# Editing a nanobody against a DUF4232 domain-containing protein

Target, a DUF4232 domain-containing protein from Actinomycetes: MGAGQLYVTVVFTNSSGIACALTGYPGVSYVTESGDQSGNPATRAEGPVQTVTLQPGDQASALLHDSNGIGGYDPAQCKLSPAAGLRIYPPDQTASLFLPWQTQHCAGPDIHSLTIGPIHPGTAPRG

Starting binder, a 113-residue nanobody: QVQLQESGGGLVQAGGSLRLSCAASGNPEDINVMGWYRQAPGKEREFVAAINIGGIALYADSVKGRFTISRDNAKNTVYLQMNSLKPEDTAVYYCASGLGLYWGQGTQVTVSS

Predicted starting complex, target first:
């Protein structure tokens, strides 16, 4: 897999029977097969912060971006590493979700290529 | 230790519906996140849906709008309601918990045209 920009829309669905609210930014990091964090967690992209009320079945989303600078970093800085997927915390929650995705990424301690935008209603990046 | 038991698979015509169940027992920490994966013949296993103990779910794009994951925390059971089934949904469906540390034996879903 070569260098390139990666965008993923993370869609959260309220699959419970009661309304809930999400405010702010999801927490996102790559994880190894054992569940350990790989590399730095996503930093927060600028954007309007709002409270999204979700009735059962409603969806909210946030835009994840990885600049994916594998080819642009020195190998010693990148420390290219396998990931088993993404660990995702909905805003203000301590119960994570796991989105499986076998991939490679720069896991070096100085790499900050992963960013996450604020949550908004619906599945489109624009409100 | 976690034990997972799937049920509800079968043969169904395209456009039909099917509901899978996965009963879990074992360490409560290992079942806070549960989900469904599937594997069609000759293809790699793919993610379908996951749900955390708070009821927030993620879905693969290929099933969004057609499949609904839910859980009954009192019964430690996760369900996958599959509507508008297509032949492309034919696969063995696996329940998983933890970061894929525990897997069920799988249940076959076959969608005929």
């Amino acid at each position: 897999m070569g260098a390139g920009q990666l965008y993923v829309t993370v869609v959260f669905t309220n699959s419970s029977g009661i309304a809930c609210a999400l405010t702010g930014y999801p927490g996102v990091s790559y994880v190894t097969e054992s569940g350990d964090q790989s590399g730095n967690p996503a930093t927060r992209a600028e954007g309007p912060v709002q409270t999204v009320t979700l009735q059962p079945g409603d969806q909210a989303s946030a835009l994840l971006h990885d600049s994916n600078g594998i080819g642009g970093y020195d190998p010693a800085q990148c420390k290219l590493s396998p990931a088993a997927g993404l660990r995702i915390y909905p805003p203000d929650q301590t119960a994570s979700l796991f989105l499986p995705w076998q991939t490679q990424h720069c896991a070096g301690p100085d790499i900050h290529s992963l960013t996450i935008g604020p949550i908004h209603p619906g599945t489109a990046p624009r409100g | 230790q976690v034990q997972l038991q799937e049920s509800g698979g079968g043969l169904v015509q395209a456009g039909g519906s099917l509901r899978l169940s996965c009963a879990a027992s074992g360490n409560p920490e290992d079942i806070n996140v549960m989900g469904w994966y599937r594997q069609a013949p000759g293809k790699e296993r793919e993610f379908v849906a996951a749900i955390n103990i708070g009821g927030i779910a993620l879905y693969a794009d290929s099933v969004k709008g057609r499949f609904t994951i839910s859980r009954d925390n009192a019964k430690n059971t996760v369900y996958l309601q599959m509507n508008s089934l297509k032949p492309e949904d034919t696969a063995v469906y696996y329940c998983a918990s933890g970061l894929g540390l525990y897997w069920g034996q799988g249940t076959q879903v076959t969608v005929s045209s």

Residues are numbered sequentially along each chain, not by an antibody scheme. All structures and binding effects described here were computed, and none was measured.

The site combined target strands bearing the nonpolar Phe12, Leu97, Phe98 and Leu99 with neighbouring loops. In the binder's CDR2, Gly55 and Ala57 made backbone hydrogen bonds to target Ser15 and Thr13, while Ile56 and Leu58 packed against target Phe12. Binder Tyr37 and Phe47, in the framework, met target Pro100, and the binder's own Leu99, in CDR3, lay against target Gly35 and Phe98.

Each variant was made from the working design, the best up to that point, and compared with it.

## Glycine 55 to proline

In silico, the glycine 55 to proline variant's affinity declined relative to the starting design. Proline kept the backbone bond to target Ser15 and added packing on Ser15 and Ser16, but binder Tyr59 lost its hydrogen bond to that same Ser15. The rigid ring may have shifted CDR2 unfavourably. The edit was dropped.

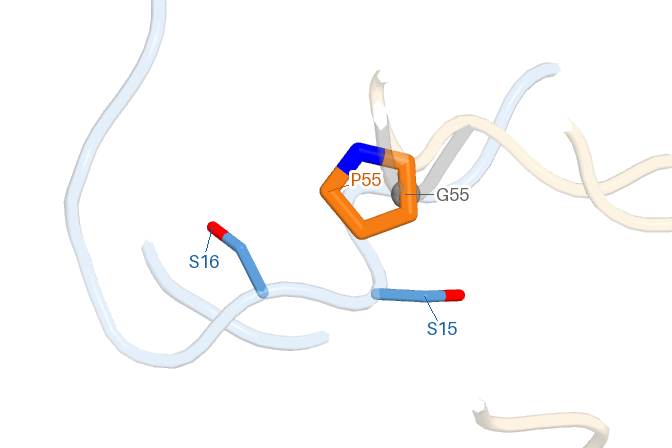
Glycine 55 to proline beside target Ser15 and Ser16, with the old side chain gray, the new one orange and target residues blue. These views use one predicted model apiece and draw its polar contacts as dashes; the text counts only contacts that most of the models share.

## Asparagine 52 to serine, isoleucine 56 to threonine, alanine 57 to asparagine

Under these three CDR2 edits, predicted affinity moved sharply downward, and the binder could no longer be placed reliably. Binder Asn52 had bonded to the backbone of target Ala95, Ile56 had packed on target Phe12 and Pro90, and Ala57 had paired with target Thr13. Shorter or more polar residues plausibly weakened these anchors, although no single edit could be blamed. None was kept.

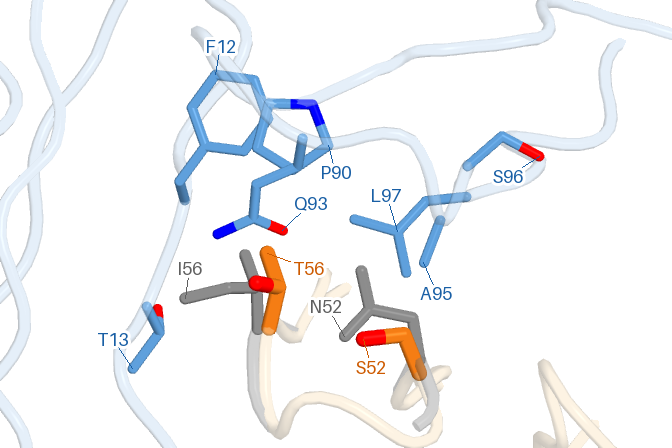
Isoleucine 56 to threonine and asparagine 52 to serine, laid onto the earlier pose near target Phe12, Pro90, Ala95 and Leu97.

## Leucine 99 to isoleucine

Introducing isoleucine in place of leucine 99 increased the binder's predicted affinity. The new CDR3 side chain retained target Gly35 and Phe98 and also reached Glu33 and Ser34. Isoleucine branches closer to the backbone than leucine, a shape that may have suited this loop. The edit entered the working design.

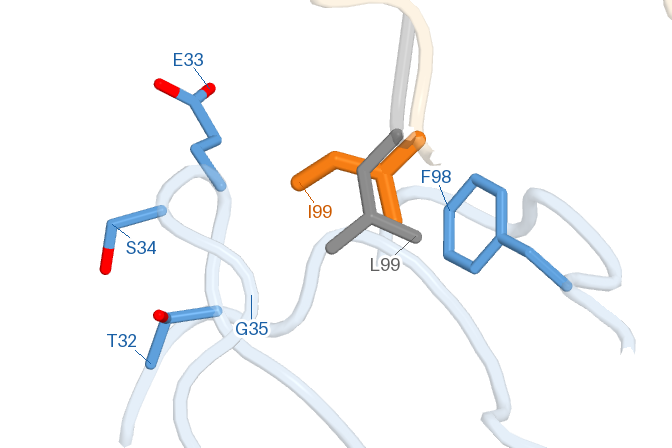
Leucine 99 to isoleucine beside target Glu33, Ser34, Gly35 and Phe98.

## Isoleucine 99 to arginine

The isoleucine 99 to arginine variant's computed affinity fell below that of the working design. Arginine held on to target Phe98 but left the Glu33–Gly35 loop, forming no salt bridge with the glutamate. A long, charged side chain apparently fitted poorly, despite new packing elsewhere between binder Ile51 and target Ser15. Isoleucine stayed.

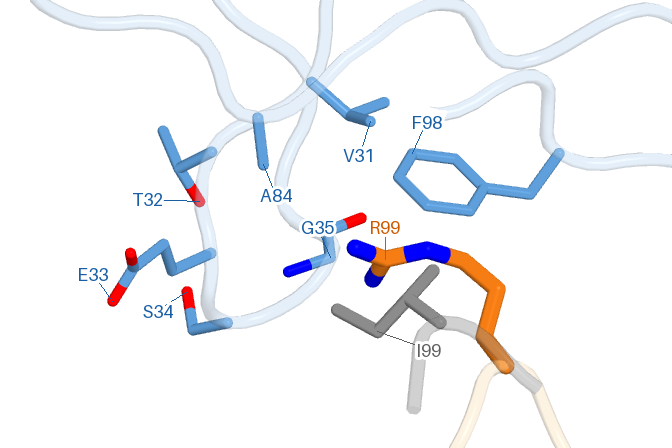
Isoleucine 99 to arginine beside target Glu33, Ser34, Gly35 and Phe98.

## Glycine 54 to aspartate

With glycine 54 changed to aspartate, modelled affinity moved upward. This CDR2 position had only grazed target Ser16, and aspartate added equally faint contact with Gln93 and Ala95, while binder Asn52 lost a hydrogen bond to target Gln93. These contacts did not explain the gain. Asp54 was carried forward.

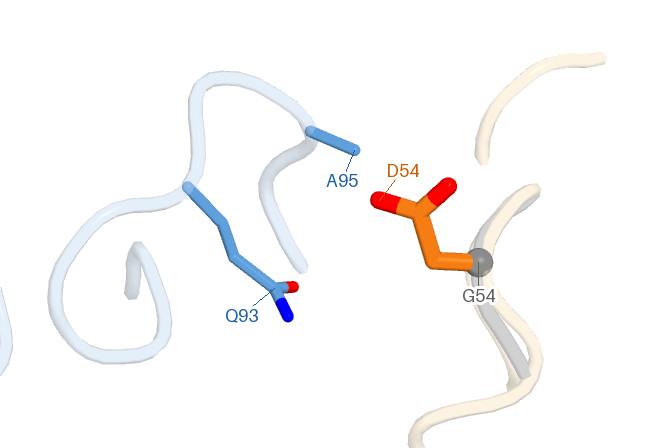
Glycine 54 to aspartate beside target Gln93 and Ala95.

## Asparagine 52 to serine, tyrosine 59 to glutamine, leucine 101 to aspartate

Introducing these three edits greatly decreased predicted affinity and left the binding orientation uncertain. Binder Asn52 had gripped target Ala95 and Leu97, and Tyr59 had packed on target Thr13 while bonding to Ser15. In CDR3, Leu101 had merely brushed target Glu33. Serine 52 had now appeared in two heavy losses, but never alone, so its role remained unproven. The variant was set aside.

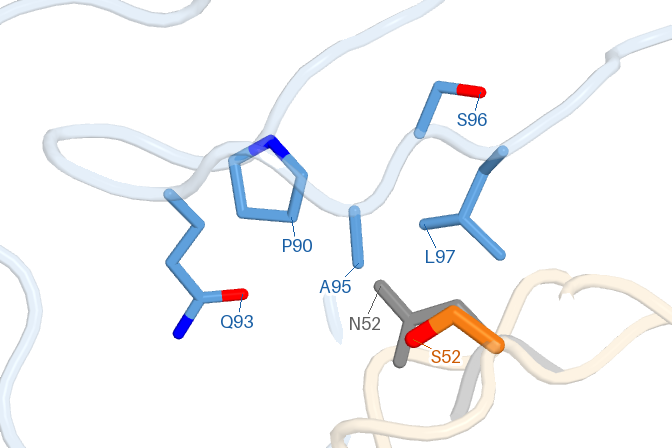
Asparagine 52 to serine, laid onto the earlier pose near target Gln93, Ala95 and Leu97.

## Leucine 58 to phenylalanine

In silico, the leucine 58 to phenylalanine variant's affinity declined steeply, and no dependable complex emerged. Leucine had packed against target Phe12 and Leu97. Phenylalanine is also hydrophobic, but its broad, rigid ring probably did not fit the same space. Leucine was retained.

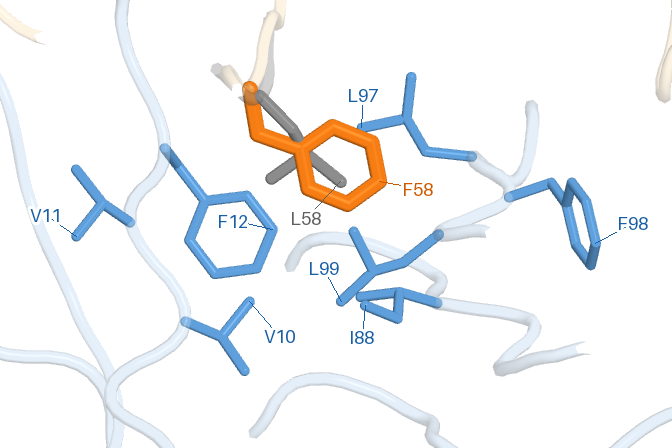
Leucine 58 to phenylalanine among target Val10, Phe12, Ile88 and Leu97.

## Isoleucine 56 to valine

Under isoleucine 56 to valine, expected affinity moved far downward. Both side chains touched target Phe12, Pro90 and Leu97, so the contacts alone did not account for the drop. Valine is one carbon smaller and may have left this hydrophobic pocket underfilled. It was not adopted.

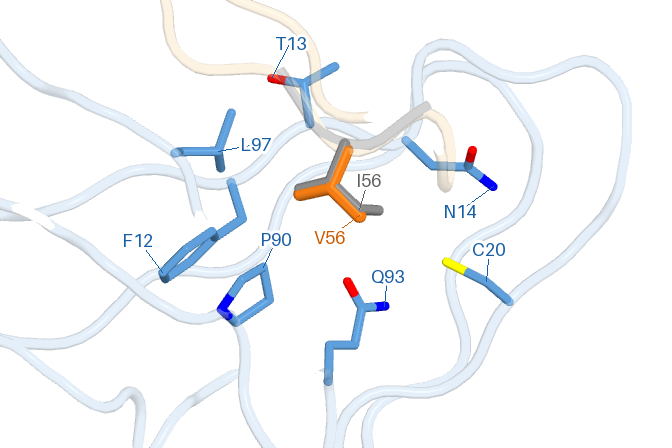
Isoleucine 56 to valine beside target Phe12, Pro90 and Leu97.

## Isoleucine 56 to methionine

Replacing isoleucine 56 with methionine increased predicted affinity. Methionine kept target Phe12, Pro90 and Leu97 and extended to the target's Thr13, Leu22 and Leu54. Together with the valine result, this suggested a pocket deep enough to reward a long, flexible, nonpolar side chain. Met56 joined the working design.

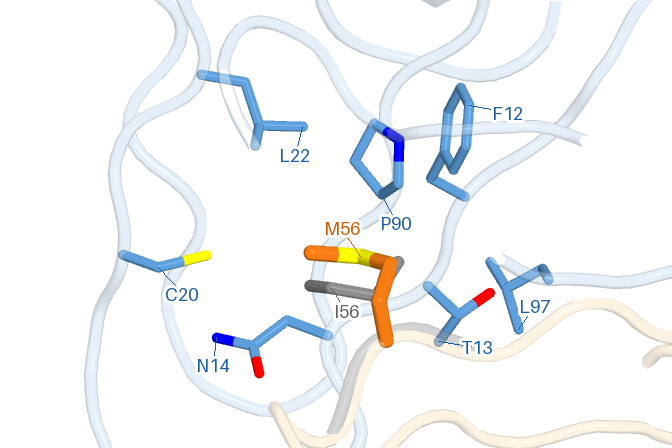
Isoleucine 56 to methionine among target Phe12, Thr13, Leu22, Pro90 and Leu97.

## Glycine 55 to leucine, tyrosine 59 to leucine, isoleucine 99 to methionine

This triple variant's computed affinity declined markedly. Binder Leu55 kept the backbone bond to target Ser15 but traded the one to Ser16 for packing. Leu59, lacking tyrosine's ring and hydroxyl, lost the bond to target Ser15 and hardly reached Thr13. Met99 exchanged target Glu33 and Ser34 for Arg87 while keeping Phe98, and binder Met56 slipped away from target Leu54. Any of these could have contributed, and all three edits were discarded.

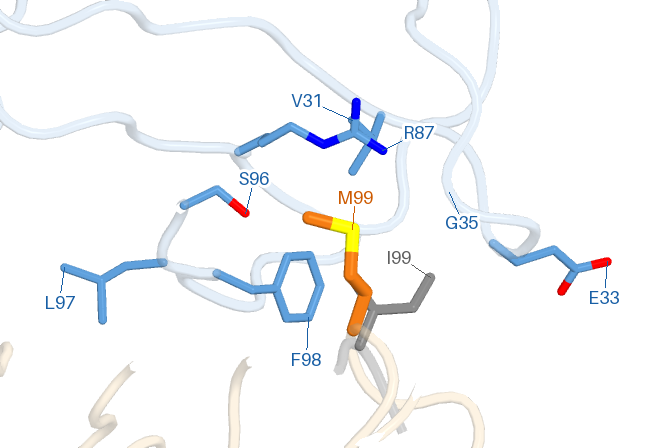
Isoleucine 99 to methionine near target Glu33, Arg87 and Phe98.

## Asparagine 32 to arginine, valine 33 to threonine, leucine 101 to lysine

Under these three edits, predicted affinity moved upward. In CDR1, binder Val33 had only skimmed target Ser96 through Phe98, whereas threonine, similar in size but bearing a hydroxyl, bonded to the Ser96 backbone and packed on Leu97. Binder Arg32 lightly touched target Thr94 and Ala95, where asparagine had made no lasting contact. Neither residue at binder position 101 engaged the target steadily. The new bond was a plausible cause, but no variant isolated it. All three edits were kept.

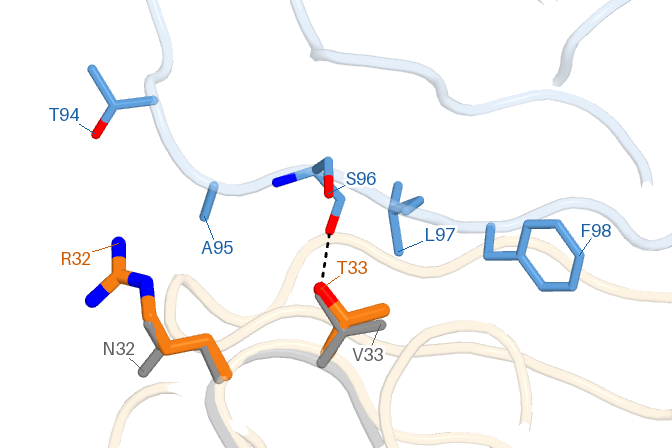
Valine 33 to threonine and asparagine 32 to arginine beside target Thr94, Ala95, Ser96 and Leu97.

## Isoleucine 51 to phenylalanine

Introducing phenylalanine for isoleucine 51 sharply decreased modelled affinity, leaving no reliable placement on the target. Isoleucine had made only glancing contact with target Ser15 and Leu97. Its role may have been to support CDR2, which a bulky ring could distort. The edit was rejected.

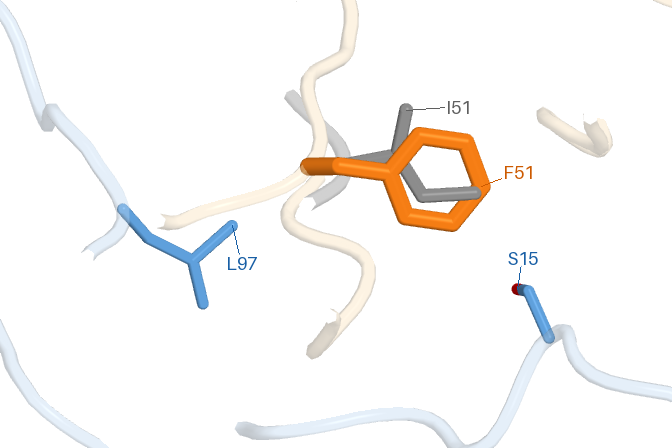
Isoleucine 51 to phenylalanine, laid onto the earlier pose near target Ser15 and Leu97.

## Isoleucine 99 to threonine

In silico, the isoleucine 99 to threonine variant's affinity was about on par with the working design. Like arginine, threonine kept only target Phe98, so losing the Glu33–Gly35 contacts could not alone explain arginine's decline. The compact, early-branching shape that threonine shares with isoleucine may have mattered more. Isoleucine remained.

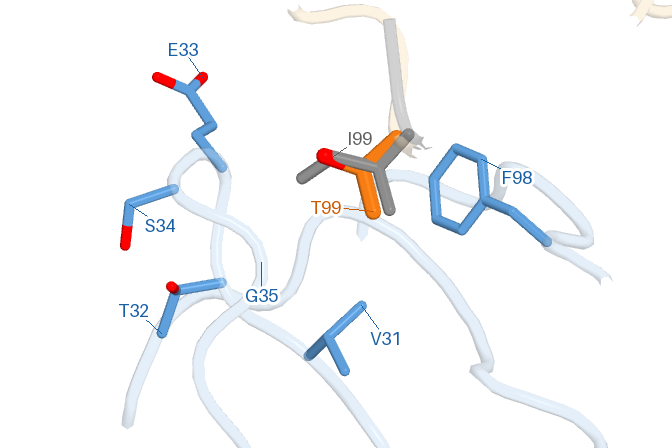
Isoleucine 99 to threonine near target Glu33, Ser34, Gly35 and Phe98.

## Glycine 55 to lysine

Under glycine 55 to lysine, predicted affinity hardly moved. The backbone bond to target Ser15 persisted, and lysine added packing on Ser16 without evident benefit. The position thus had room for a side chain, suggesting that proline's penalty came from its backbone constraint. Glycine was kept.

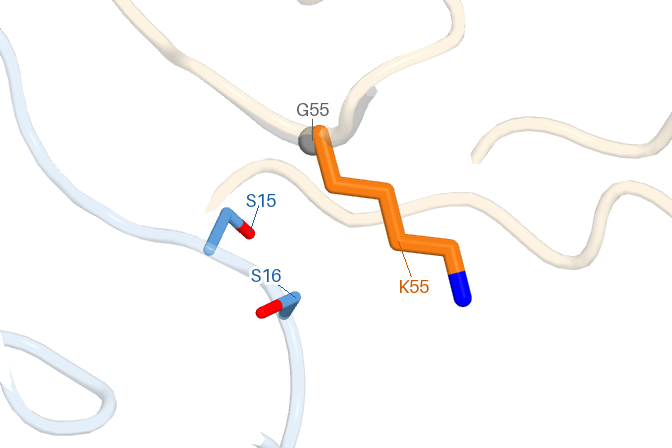
Glycine 55 to lysine beside target Ser15 and Ser16.

## Isoleucine 51 to proline

Changing isoleucine 51 to proline decreased computed affinity. Proline still grazed target Leu97 but no longer Ser15, and the effects spread. Binder Thr33 and the framework's Ile69 lost their hydrogen bonds to target Ser96 and Ser15, respectively. Binder Leu58 shifted from target Phe12 to target Leu99, while Gly55 gained a backbone bond to target Ser16. This rearrangement again suggested a structural role for Ile51, which stayed.

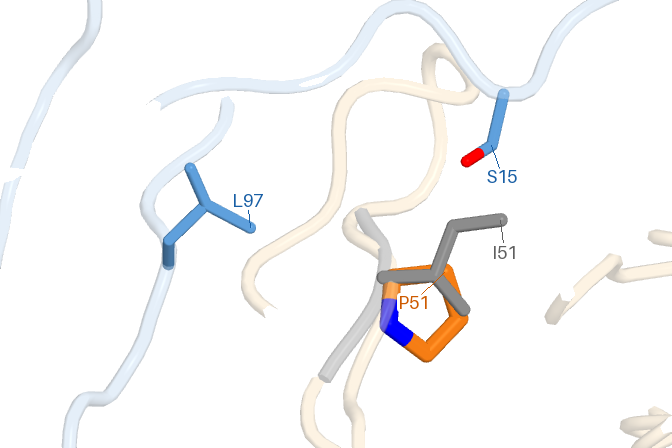
Isoleucine 51 to proline near target Ser15 and Leu97.

## Alanine 57 to tyrosine

The alanine 57 to tyrosine variant's predicted affinity fell far below that of the working design, with no trustworthy bound arrangement. Alanine had paired with target Thr13 through its backbone. Such pairing requires the chains to lie close, and a large ring may have obstructed their approach. Alanine was retained.

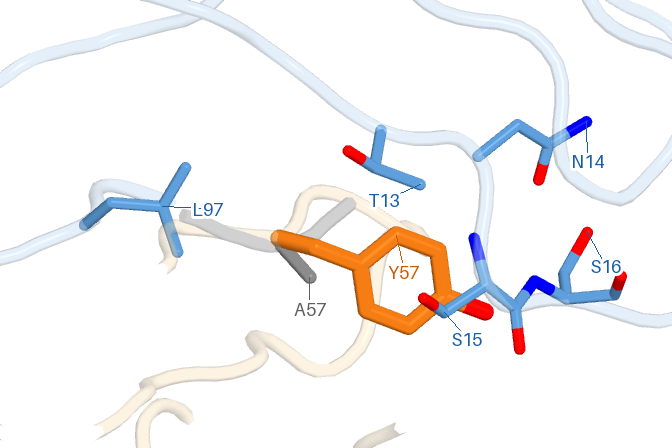
Alanine 57 to tyrosine, laid onto the earlier pose near target Thr13, Asn14 and Ser15.

## Arginine 32 to lysine, alanine 50 to lysine, aspartate 54 to alanine

Under these three edits, expected affinity moved steeply downward. Binder Lys32 lost arginine's faint contact with target Thr94 and Ala95, and Ala54 no longer reached Ala95. In CDR2, Lys50 packed on target Phe98, where alanine had just skirted Leu97 and Phe98. Binder Met56 also gained target Asn14. A charge against that nonpolar strand may have been costly, but the edits were not separated. None was carried forward.

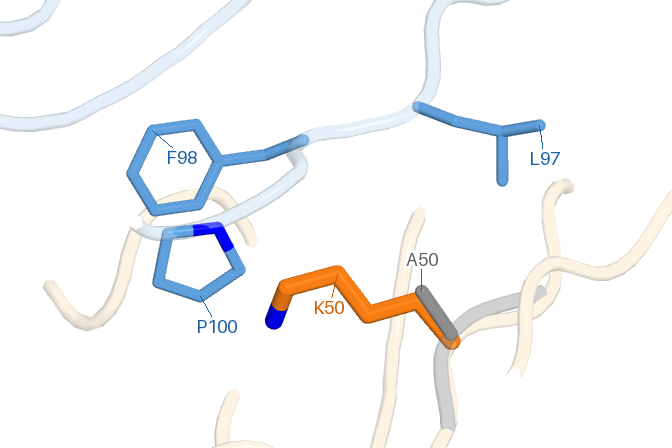
Alanine 50 to lysine beside target Leu97, Phe98 and Pro100.

## Leucine 58 to tyrosine

Introducing tyrosine for leucine 58 greatly decreased predicted affinity, and the complex could not be modelled with confidence. The result echoed phenylalanine: the space beside target Phe12 and Leu97 seemed to suit leucine but not an aromatic ring, with or without a hydroxyl. Leucine stayed.

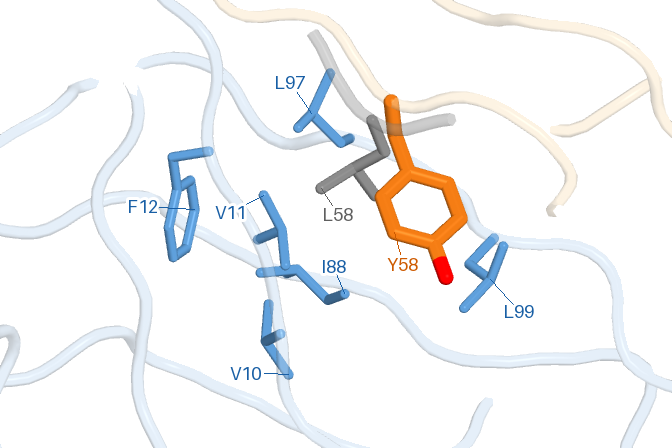
Leucine 58 to tyrosine among target Val10, Phe12, Ile88 and Leu97.

## The final design and what the target wants

The best design overall: QVQLQESGGGLVQAGGSLRLSCAASGNPEDIRTMGWYRQAPGKEREFVAAINIDGMALYADSVKGRFTISRDNAKNTVYLQMNSLKPEDTAVYYCASGIGKYWGQGTQVTVSS

It carried asparagine 32 to arginine, valine 33 to threonine, glycine 54 to aspartate, isoleucine 56 to methionine, leucine 99 to isoleucine and leucine 101 to lysine. Its predicted affinity was far better than the starting design's, and its interface was modelled with confidence.

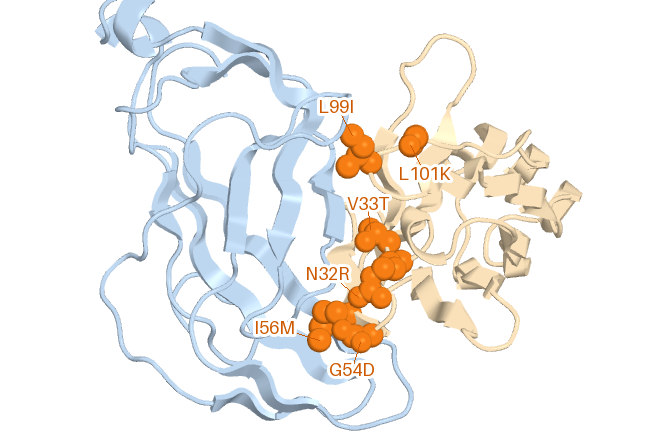
The final complex, with the target pale blue, the binder pale orange and side chains that differ from the start as orange spheres.

The predictions favoured a binder that filled the hydrophobic surface around target Phe12 and Leu97 precisely, with a long, flexible methionine at binder position 56 and leucine at 58. Around these, binder Gly55 and a small Ala57 paired with the target backbone, while Asn52, Tyr59 and Ile69 supplied further hydrogen bonds. Threonine at binder position 33 added another, though its benefit was seen only alongside other edits. Aspartate was favoured over glycine at binder position 54, for unclear reasons.

On the other flank, the models preferred a compact, early-branching residue at binder position 99 against target Phe98, with binder Tyr37 and Phe47 covering target Pro100. The binder edits they disfavoured were aromatic rings at 51, 57 or 58, proline at 51 or 55, the smaller valine at 56 and arginine at 99.